The target is the UPF0145 protein SAMEA3545396_00653.

Target sequence: MLLLNIDYIPDKKIEALGLVKGSVVQAKSFGKDFMSGMKNLVGGEVEAYTDLLIQARQIATKRMVDDAQGLGADAVLNIRYTSSSIMQGAAEVTVYGTAVRIVG

Starting nanobody, numbered sequentially along the chain: DVQLVESGGGLVQAGGSLRLSCAASGFTFSDYRMYWGRQAPGKGREWVSGISPDGNFHLYASSVKGRFTISRDNAKNTLYLQMNNLKPEDTALYYCAKRYSRDSDRFYWGQGTQVTVSS

A model of the two together, with the target as the first chain:
Amino acid sequence: MLLLNIDYIPDKKIEALGLVKGSVVQAKSFGKDFMSGMKNLVGGEVEAYTDLLIQARQIATKRMVDDAQGLGADAVLNIRYTSSSIMQGAAEVTVYGTAVRIVG
Amino acid sequence: DVQLVESGGGLVQAGGSLRLSCAASGFTFSDYRMYWGRQAPGKGREWVSGISPDGNFHLYASSVKGRFTISRDNAKNTLYLQMNNLKPEDTALYYCAKRYSRDSDRFYWGQGTQVTVSS
Repeated sequence: MLLLNIDYIPDKKIEALGLVKGSVVQAKSFGKDFMSGMKNLVGGEVEAYTDLLIQARQIATKRMVDDAQGLGADAVLNIRYTSSSIMQGAAEVTVYGTAVRIVG
Repeated sequence: DVQLVESGGGLVQAGGSLRLSCAASGFTFSDYRMYWGRQAPGKGREWVSGISPDGNFHLYASSVKGRFTISRDNAKNTLYLQMNNLKPEDTALYYCAKRYSRDSDRFYWGQGTQVTVSS
């Protein structure tokens, strides 16, 4: 699956298949709980939060790609990432884009 | 009563692999974060890895990242640690753990399973 944040594929004709998205809810308490229980870890608390953010984006991206594959897409264009607080102690990471088929 | 029973430890040569298991009972396993810790001879206990209740999020100590993989099977109430490319410094007693409550720094710990990595 080709993933681009531009709205075209150079030298290709495309058919738009629709909006696709993936999201994941990250409980802030897991990172906080892990760090409080891991006071003896070398490498610091910032690294643990970085790892969780990377994982959240990876999960959300995979879910978007699965959605696009279900439509028979060759690529997802105009990709954007966002995050937001949806309740106390939780955050949502979302990715979305336009699924397309290459037709020429 | 909460019980955590580790298994799968043993003697292995450097570069080898082991898979540890932790059988959990006495609580709703799928509602809880789970952890692996270890203690080498003459050293304090250190955390190794943690995993979210649904298994979607995991954390590793920098010394094991890329070599160890935590996982869980909520249908079997079992926590796993796949340990690859083992080094002599991984020699330790390995424990699984769960936090007693959100308000407590207390953890339930298993009895541990010994991992010994020879040169």

Every structure and outcome here is computed, and none has been confirmed by experiment.

## Mutant 1: position 58

The first mutant has threonine in place of His58, in the binder's CDR2, and predicted binding holds about steady. Neither it nor the starting design can be placed reliably on the target, so there are no contacts to compare. The starting design remains the running best.

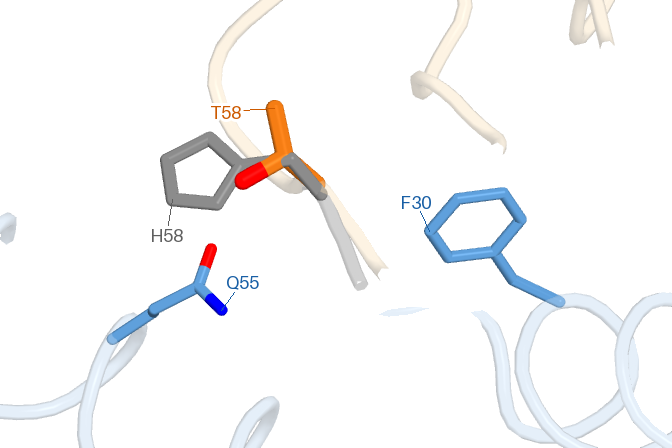
Threonine (orange) in place of the binder's His58 (gray), with target residues Phe30 and Gln55 in blue. These views use one predicted model apiece and draw its polar contacts as dashes; a bond that most other predictions lack is treated as absent in the text.

## Mutant 2: position 59

The mutant with alanine in place of Leu59, also in CDR2, is predicted to bind less tightly than the running best. Trimming leucine to a methyl group may remove useful hydrophobic surface, although the binding geometry is too uncertain in both designs to show this. Leu59 stays.

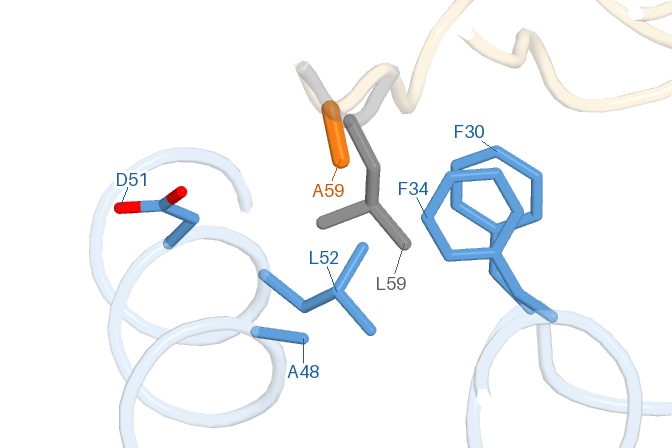
Alanine in place of Leu59, with the target's Phe30, Phe34, Ala48, Asp51 and Leu52.

## Mutant 3: positions 50 and 52

With methionine in place of Gly50 and leucine in place of Ser52, the binder's modelled association with the target seems to deteriorate. Both mutations add bulk to CDR2, so crowding is a possible cause, but no dependable contacts support this or separate their effects. Neither is kept.

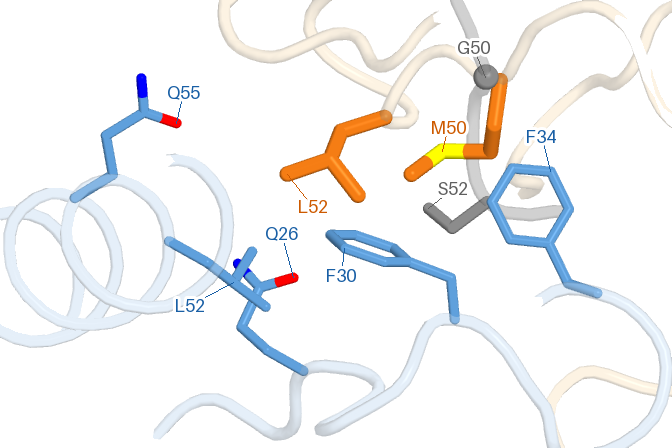
Methionine in place of Gly50 and leucine in place of Ser52, with the target's Gln26, Phe30, Phe34, Leu52 and Gln55.

## Mutant 4: positions 52 and 59

Threonine goes in place of Ser52 and proline in place of Leu59, and predicted binding drops. Proline restricts the backbone and lacks an amide hydrogen, which could distort this end of CDR2. The binder's placement is still unresolved, however, and threonine may share the cost. Both are set aside.

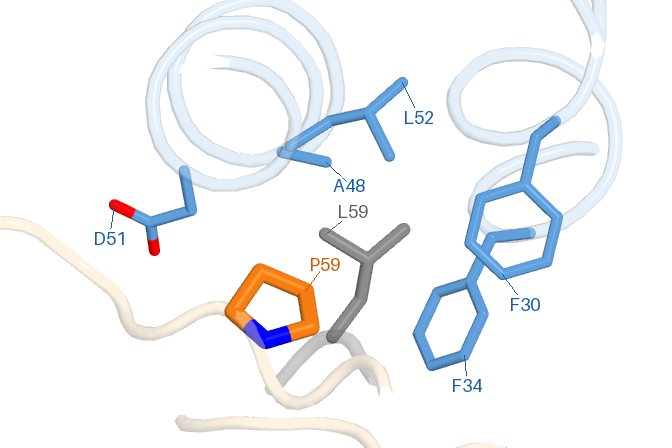
Proline in place of Leu59, with the target's Phe30, Phe34, Ala48, Asp51 and Leu52.

## Mutant 5: positions 57 and 59

A binder with leucine in place of Phe57 and alanine in place of Leu59 is expected to form a looser complex than the running best. Both mutations shrink hydrophobic CDR2 side chains, and no trustworthy interface emerges. Since the alanine is unfavorable alone in mutant 2, this result says little about leucine at 57. The running best is unchanged.

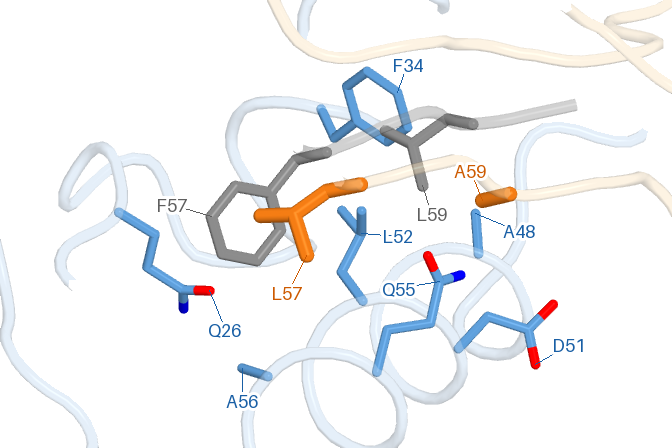
Leucine in place of Phe57 and alanine in place of Leu59, with target residues including Gln26, Phe34, Leu52 and Gln55.

## Mutant 6: positions 51 and 57

With asparagine in place of Ile51 and tyrosine in place of Phe57, the computed association appears to weaken. Each mutation makes a hydrophobic CDR2 position more polar, and polar groups are costly to bury without hydrogen-bonding partners. Lacking a settled binding geometry, that explanation is conjecture. The pair is dropped.

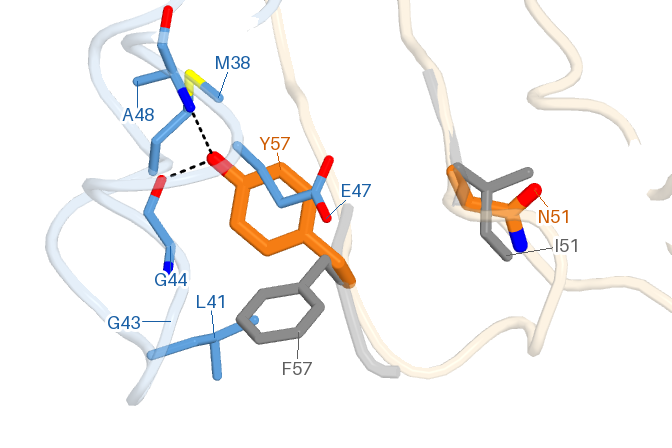
Asparagine in place of Ile51 and tyrosine in place of Phe57, with the old binder overlaid on the new pose and target residues including Met38, Leu41, Glu47 and Ala48.

## Mutant 7: positions 35 and 58

This mutant carries methionine in place of Tyr35 in CDR1 and serine in place of His58 in CDR2, and modelled binding falls. Position 58 tolerates the similar threonine in mutant 1, which casts some suspicion on losing the tyrosine, but there are no reliable contacts to decide the matter. Neither mutation is retained.

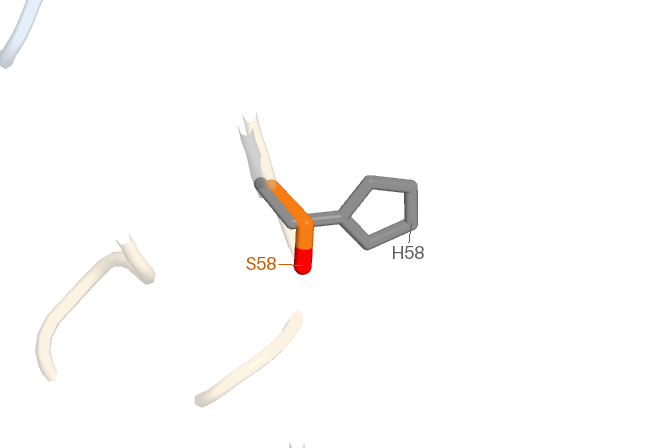
Serine in place of His58, with the old binder overlaid on the new pose and no target residue near enough to draw.

## Mutant 8: positions 56 and 57

The mutant with glycine in place of Asn56 and isoleucine in place of Phe57 is predicted to hold the target less tightly than the running best. Glycine could loosen CDR2, while isoleucine replaces a flat ring with a branched chain. The complex is too poorly defined to distinguish these effects, and the starting design stays ahead.

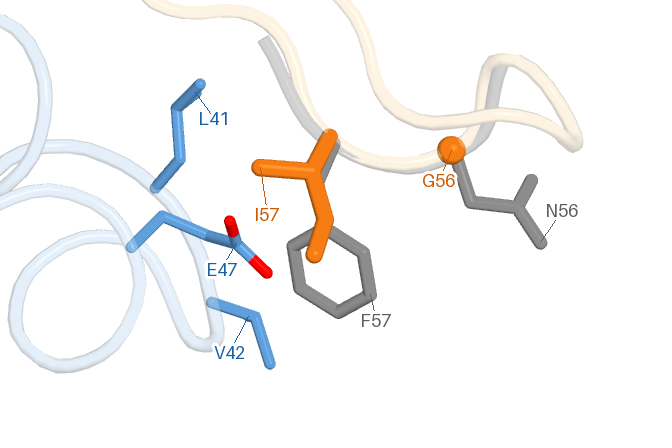
Glycine in place of Asn56 and isoleucine in place of Phe57, with the old binder overlaid on the new pose and the target's Leu41, Val42 and Glu47.

## Mutant 9: position 56

With leucine in place of Asn56 in CDR2, the predicted association improves. The binder now takes up a credible position, in which Leu56 lightly brushes the target's Val24, on a strand, and its helical residues Gln55, Ile59 and Arg63.

A nonpolar side chain plausibly suits the neighborhood of valine and isoleucine better than an amide does. Such light contacts hardly explain the whole gain, so leucine may also influence how the loop sits. This mutant becomes the running best.

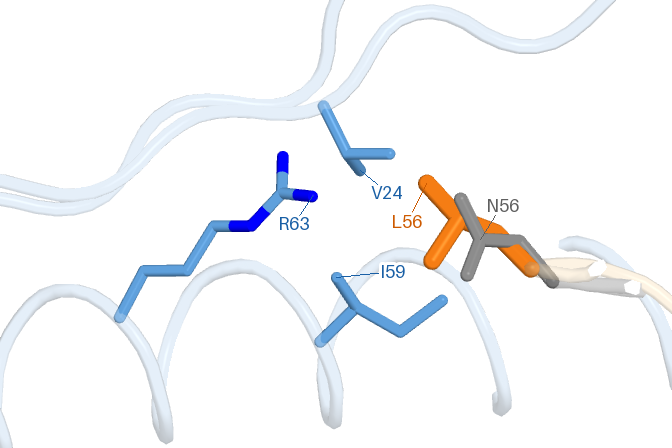
Leucine in place of Asn56, with the target's Val24, Ile59 and Arg63.

## Mutant 10: positions 57 and 59

Arginine goes in place of Phe57 and asparagine in place of Leu59, and predicted binding drops sharply. In the running best, the binder's Phe57 nestles among the target's strand residues Val24 and Gln26, loop residue Phe30, and helix residues Leu52, Gln55, Ala56 and Ile59. The binder's Leu59 rests against target Phe30, Phe34, Ala48 and Leu52.

The mutant has no well-defined position on the target. This largely hydrophobic surface probably offers little compensation for stripping water from a charged group and an amide. Both mutations are discarded.

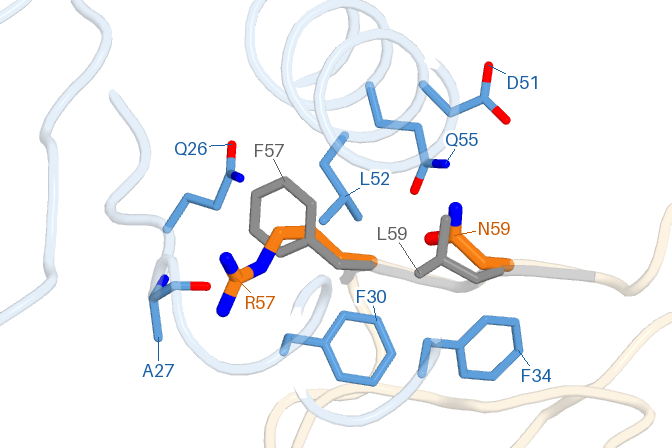
Arginine in place of Phe57 and asparagine in place of Leu59, overlaid on the earlier design's pose, with target residues including Gln26, Phe30, Phe34 and Leu52.

## Mutant 11: positions 33 and 57

A binder with methionine in place of Arg33 and asparagine in place of Phe57 is computed to bind far less tightly than the running best. Arg33, in CDR1, lies against target Ser29 and Phe30, hydrogen-bonds to that serine and forms a salt bridge with target Asp33.

After mutation the binder can no longer be placed with confidence. Methionine cannot reproduce those polar interactions, and asparagine is probably too small and polar to stand in for Phe57, but their separate costs are unknown. Neither is carried forward.

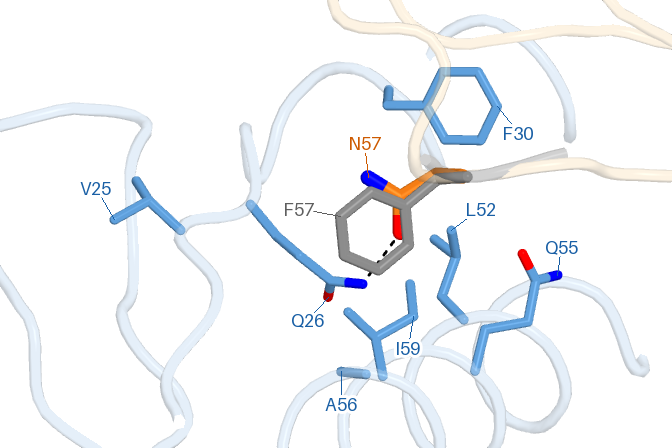
Asparagine in place of Phe57, with target residues including Gln26, Phe30, Leu52, Gln55 and Ile59.

## Mutant 12: positions 52 and 99

With aspartate in place of Ser52 in CDR2 and asparagine in place of Arg99 in CDR3, the modelled association seems to improve. Where the binder's Ser52 only grazes target Phe30, Asp52 sits against it. Meanwhile the salt bridge from Arg99 to target Asp33 gives way to a faint contact from Asn99.

The added packing may help, or the shorter residue at 99 may fit more easily. Either way, a design can lose a salt bridge and still rank higher. Both mutations join Leu56 in the running best.

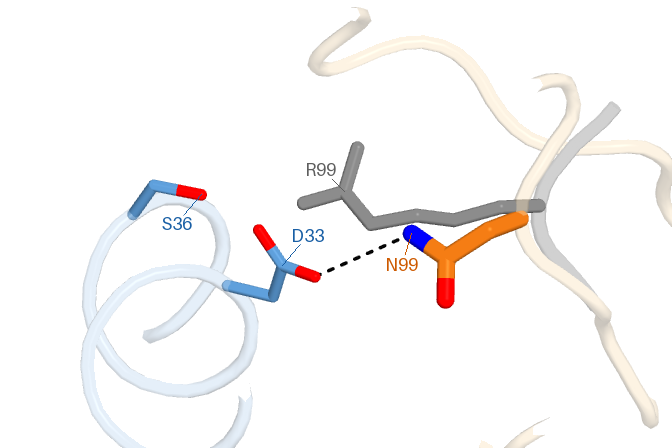
Asparagine in place of Arg99, with the target's Asp33 and Ser36.

## Mutant 13: positions 52 and 59

This mutant has threonine in place of Asp52 and alanine in place of Leu59, and computed binding falls steeply. Beforehand, both binder residues touch target Phe30, and Leu59 also covers target Phe34, Ala48 and Leu52. Afterward, the binding geometry is uncertain. Alanine is probably too short to span this patch, consistent with mutant 2, although threonine may contribute. The running best stands.

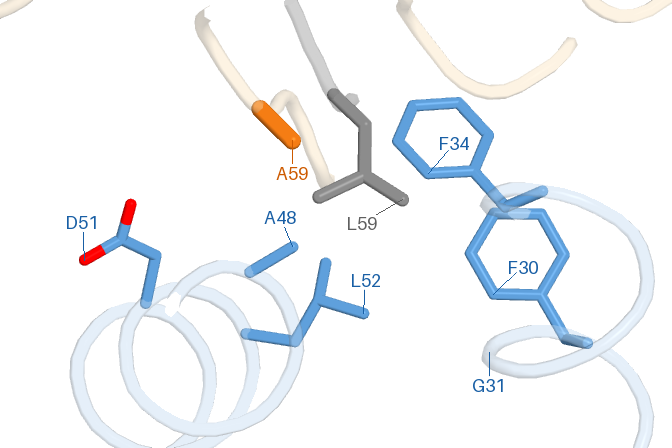
Alanine in place of Leu59, with target residues including Phe30, Phe34, Ala48 and Leu52.

## Mutant 14: positions 50 and 58

The mutant with aspartate in place of Gly50 and isoleucine in place of His58 is predicted to form a much weaker complex than the running best. The binder's Gly50 lies just within reach of target Phe30 and Phe34, and its His58 makes a backbone hydrogen bond to target Gln55.

No reliable arrangement survives the change. Aspartate may push bulk and charge against two aromatic rings, and isoleucine may disturb the backbone at 58. Both are left behind.

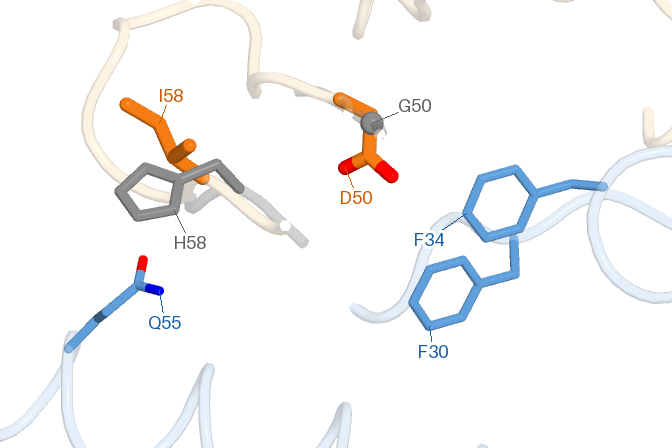
Aspartate in place of Gly50 and isoleucine in place of His58, with the target's Phe30, Phe34 and Gln55.

## Mutant 15: positions 33 and 51

With serine in place of Arg33 in CDR1 and methionine in place of Ile51 in CDR2, the predicted association improves greatly. Ser33 gives up arginine's salt bridge with target Asp33 and its packing against target Phe30, but hydrogen-bonds to the backbone of target Ser29. Met51, like isoleucine, only skims Phe30.

Contacts also shift elsewhere. The binder's Tyr35 gains packing against target Phe30 and a hydrogen bond to the backbone of target Gly31. Its Leu59 reaches target Met35, while its Asp52 no longer packs against Phe30. A smaller residue at 33 may let the target's loop settle closer to Tyr35, though neither mutation is tested alone. This mutant becomes the running best.

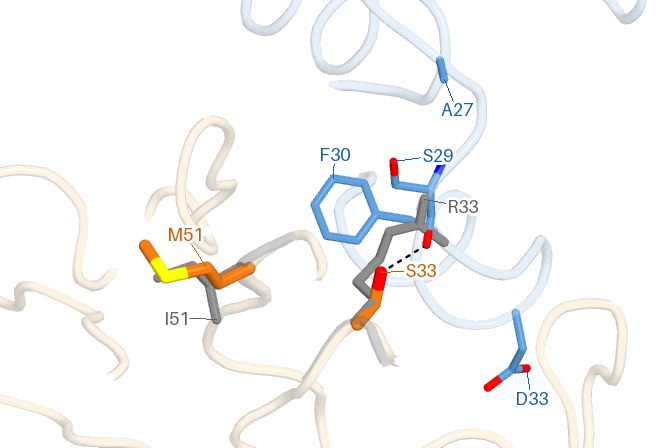
Serine in place of Arg33 and methionine in place of Ile51, with the target's Ala27, Ser29, Phe30 and Asp33.

## Mutant 16: position 57

Leucine goes in place of Phe57, and modelled binding drops sharply. Leucine still meets the target's Gln26 and Gln55 but loses the ring's packing against target Val24, Phe30, Leu52, Ala56 and Ile59. Because this mutation stands alone, it suggests that hydrophobicity is not enough here and that the site needs the breadth of the phenyl ring. Phe57 is retained.

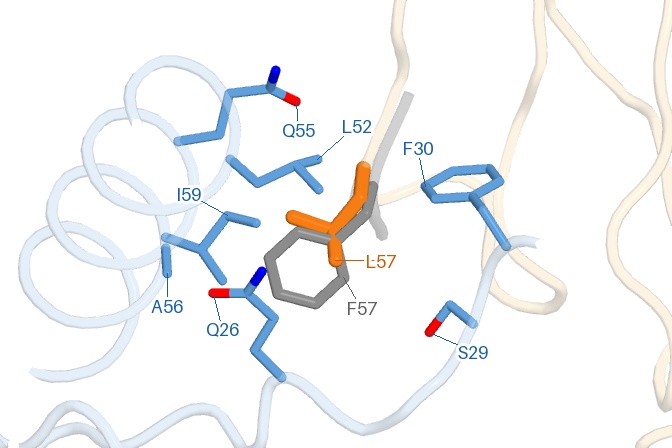
Leucine in place of Phe57, with target residues including Gln26, Phe30, Leu52, Gln55, Ala56 and Ile59.

## What the predictions favor

The best design overall is mutant 15, which differs from the start by Ser33, Met51, Asp52, Leu56 and Asn99. It ranks far above the starting design, and its interface is predicted with moderate confidence.

Final sequence: DVQLVESGGGLVQAGGSLRLSCAASGFTFSDYSMYWGRQAPGKGREWVSGMDPDGLFHLYASSVKGRFTISRDNAKNTLYLQMNNLKPEDTALYYCAKNYSRDSDRFYWGQGTQVTVSS

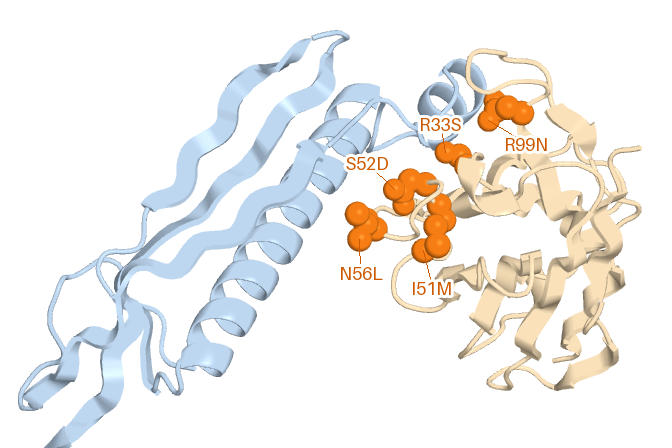
The whole final complex, with the target in pale blue, the binder in pale orange and the side chains that differ from the start as orange spheres.

The predictions favor a hydrophobic CDR2 covering the target surface around Phe30 and Leu52. Binder positions 57 and 59 carry this contact: phenylalanine at 57 spans strand, loop and helix, while leucine at 59 extends across target Phe34, Met35, Met38 and Ala48. At the edge, leucine is preferred to asparagine at binder position 56.

Polar contacts surround this core, many of them to the target's backbone. The binder's Ser33 bonds to it at Ser29, Tyr35 at Gly31, and Asp105 at Lys32 and Asp33. The binder's Trp47 hydrogen-bonds to target Asp33 and leans on target Phe34, and its Phe107 rests against that same aspartate. Its His58 keeps the backbone bond to target Gln55, and its Lys65 forms a salt bridge with target Asp51.

The best designs pair short polar residues at binder positions 99 and 33 with aspartate at 52 and methionine at 51, so arginine salt bridges to target Asp33 appear dispensable. Above all, the predictions argue against shrinking Phe57 or Leu59. With less certainty, since the evidence comes from paired mutations, they also disfavor polar or charged residues at those two positions and bulk or charge in place of Gly50.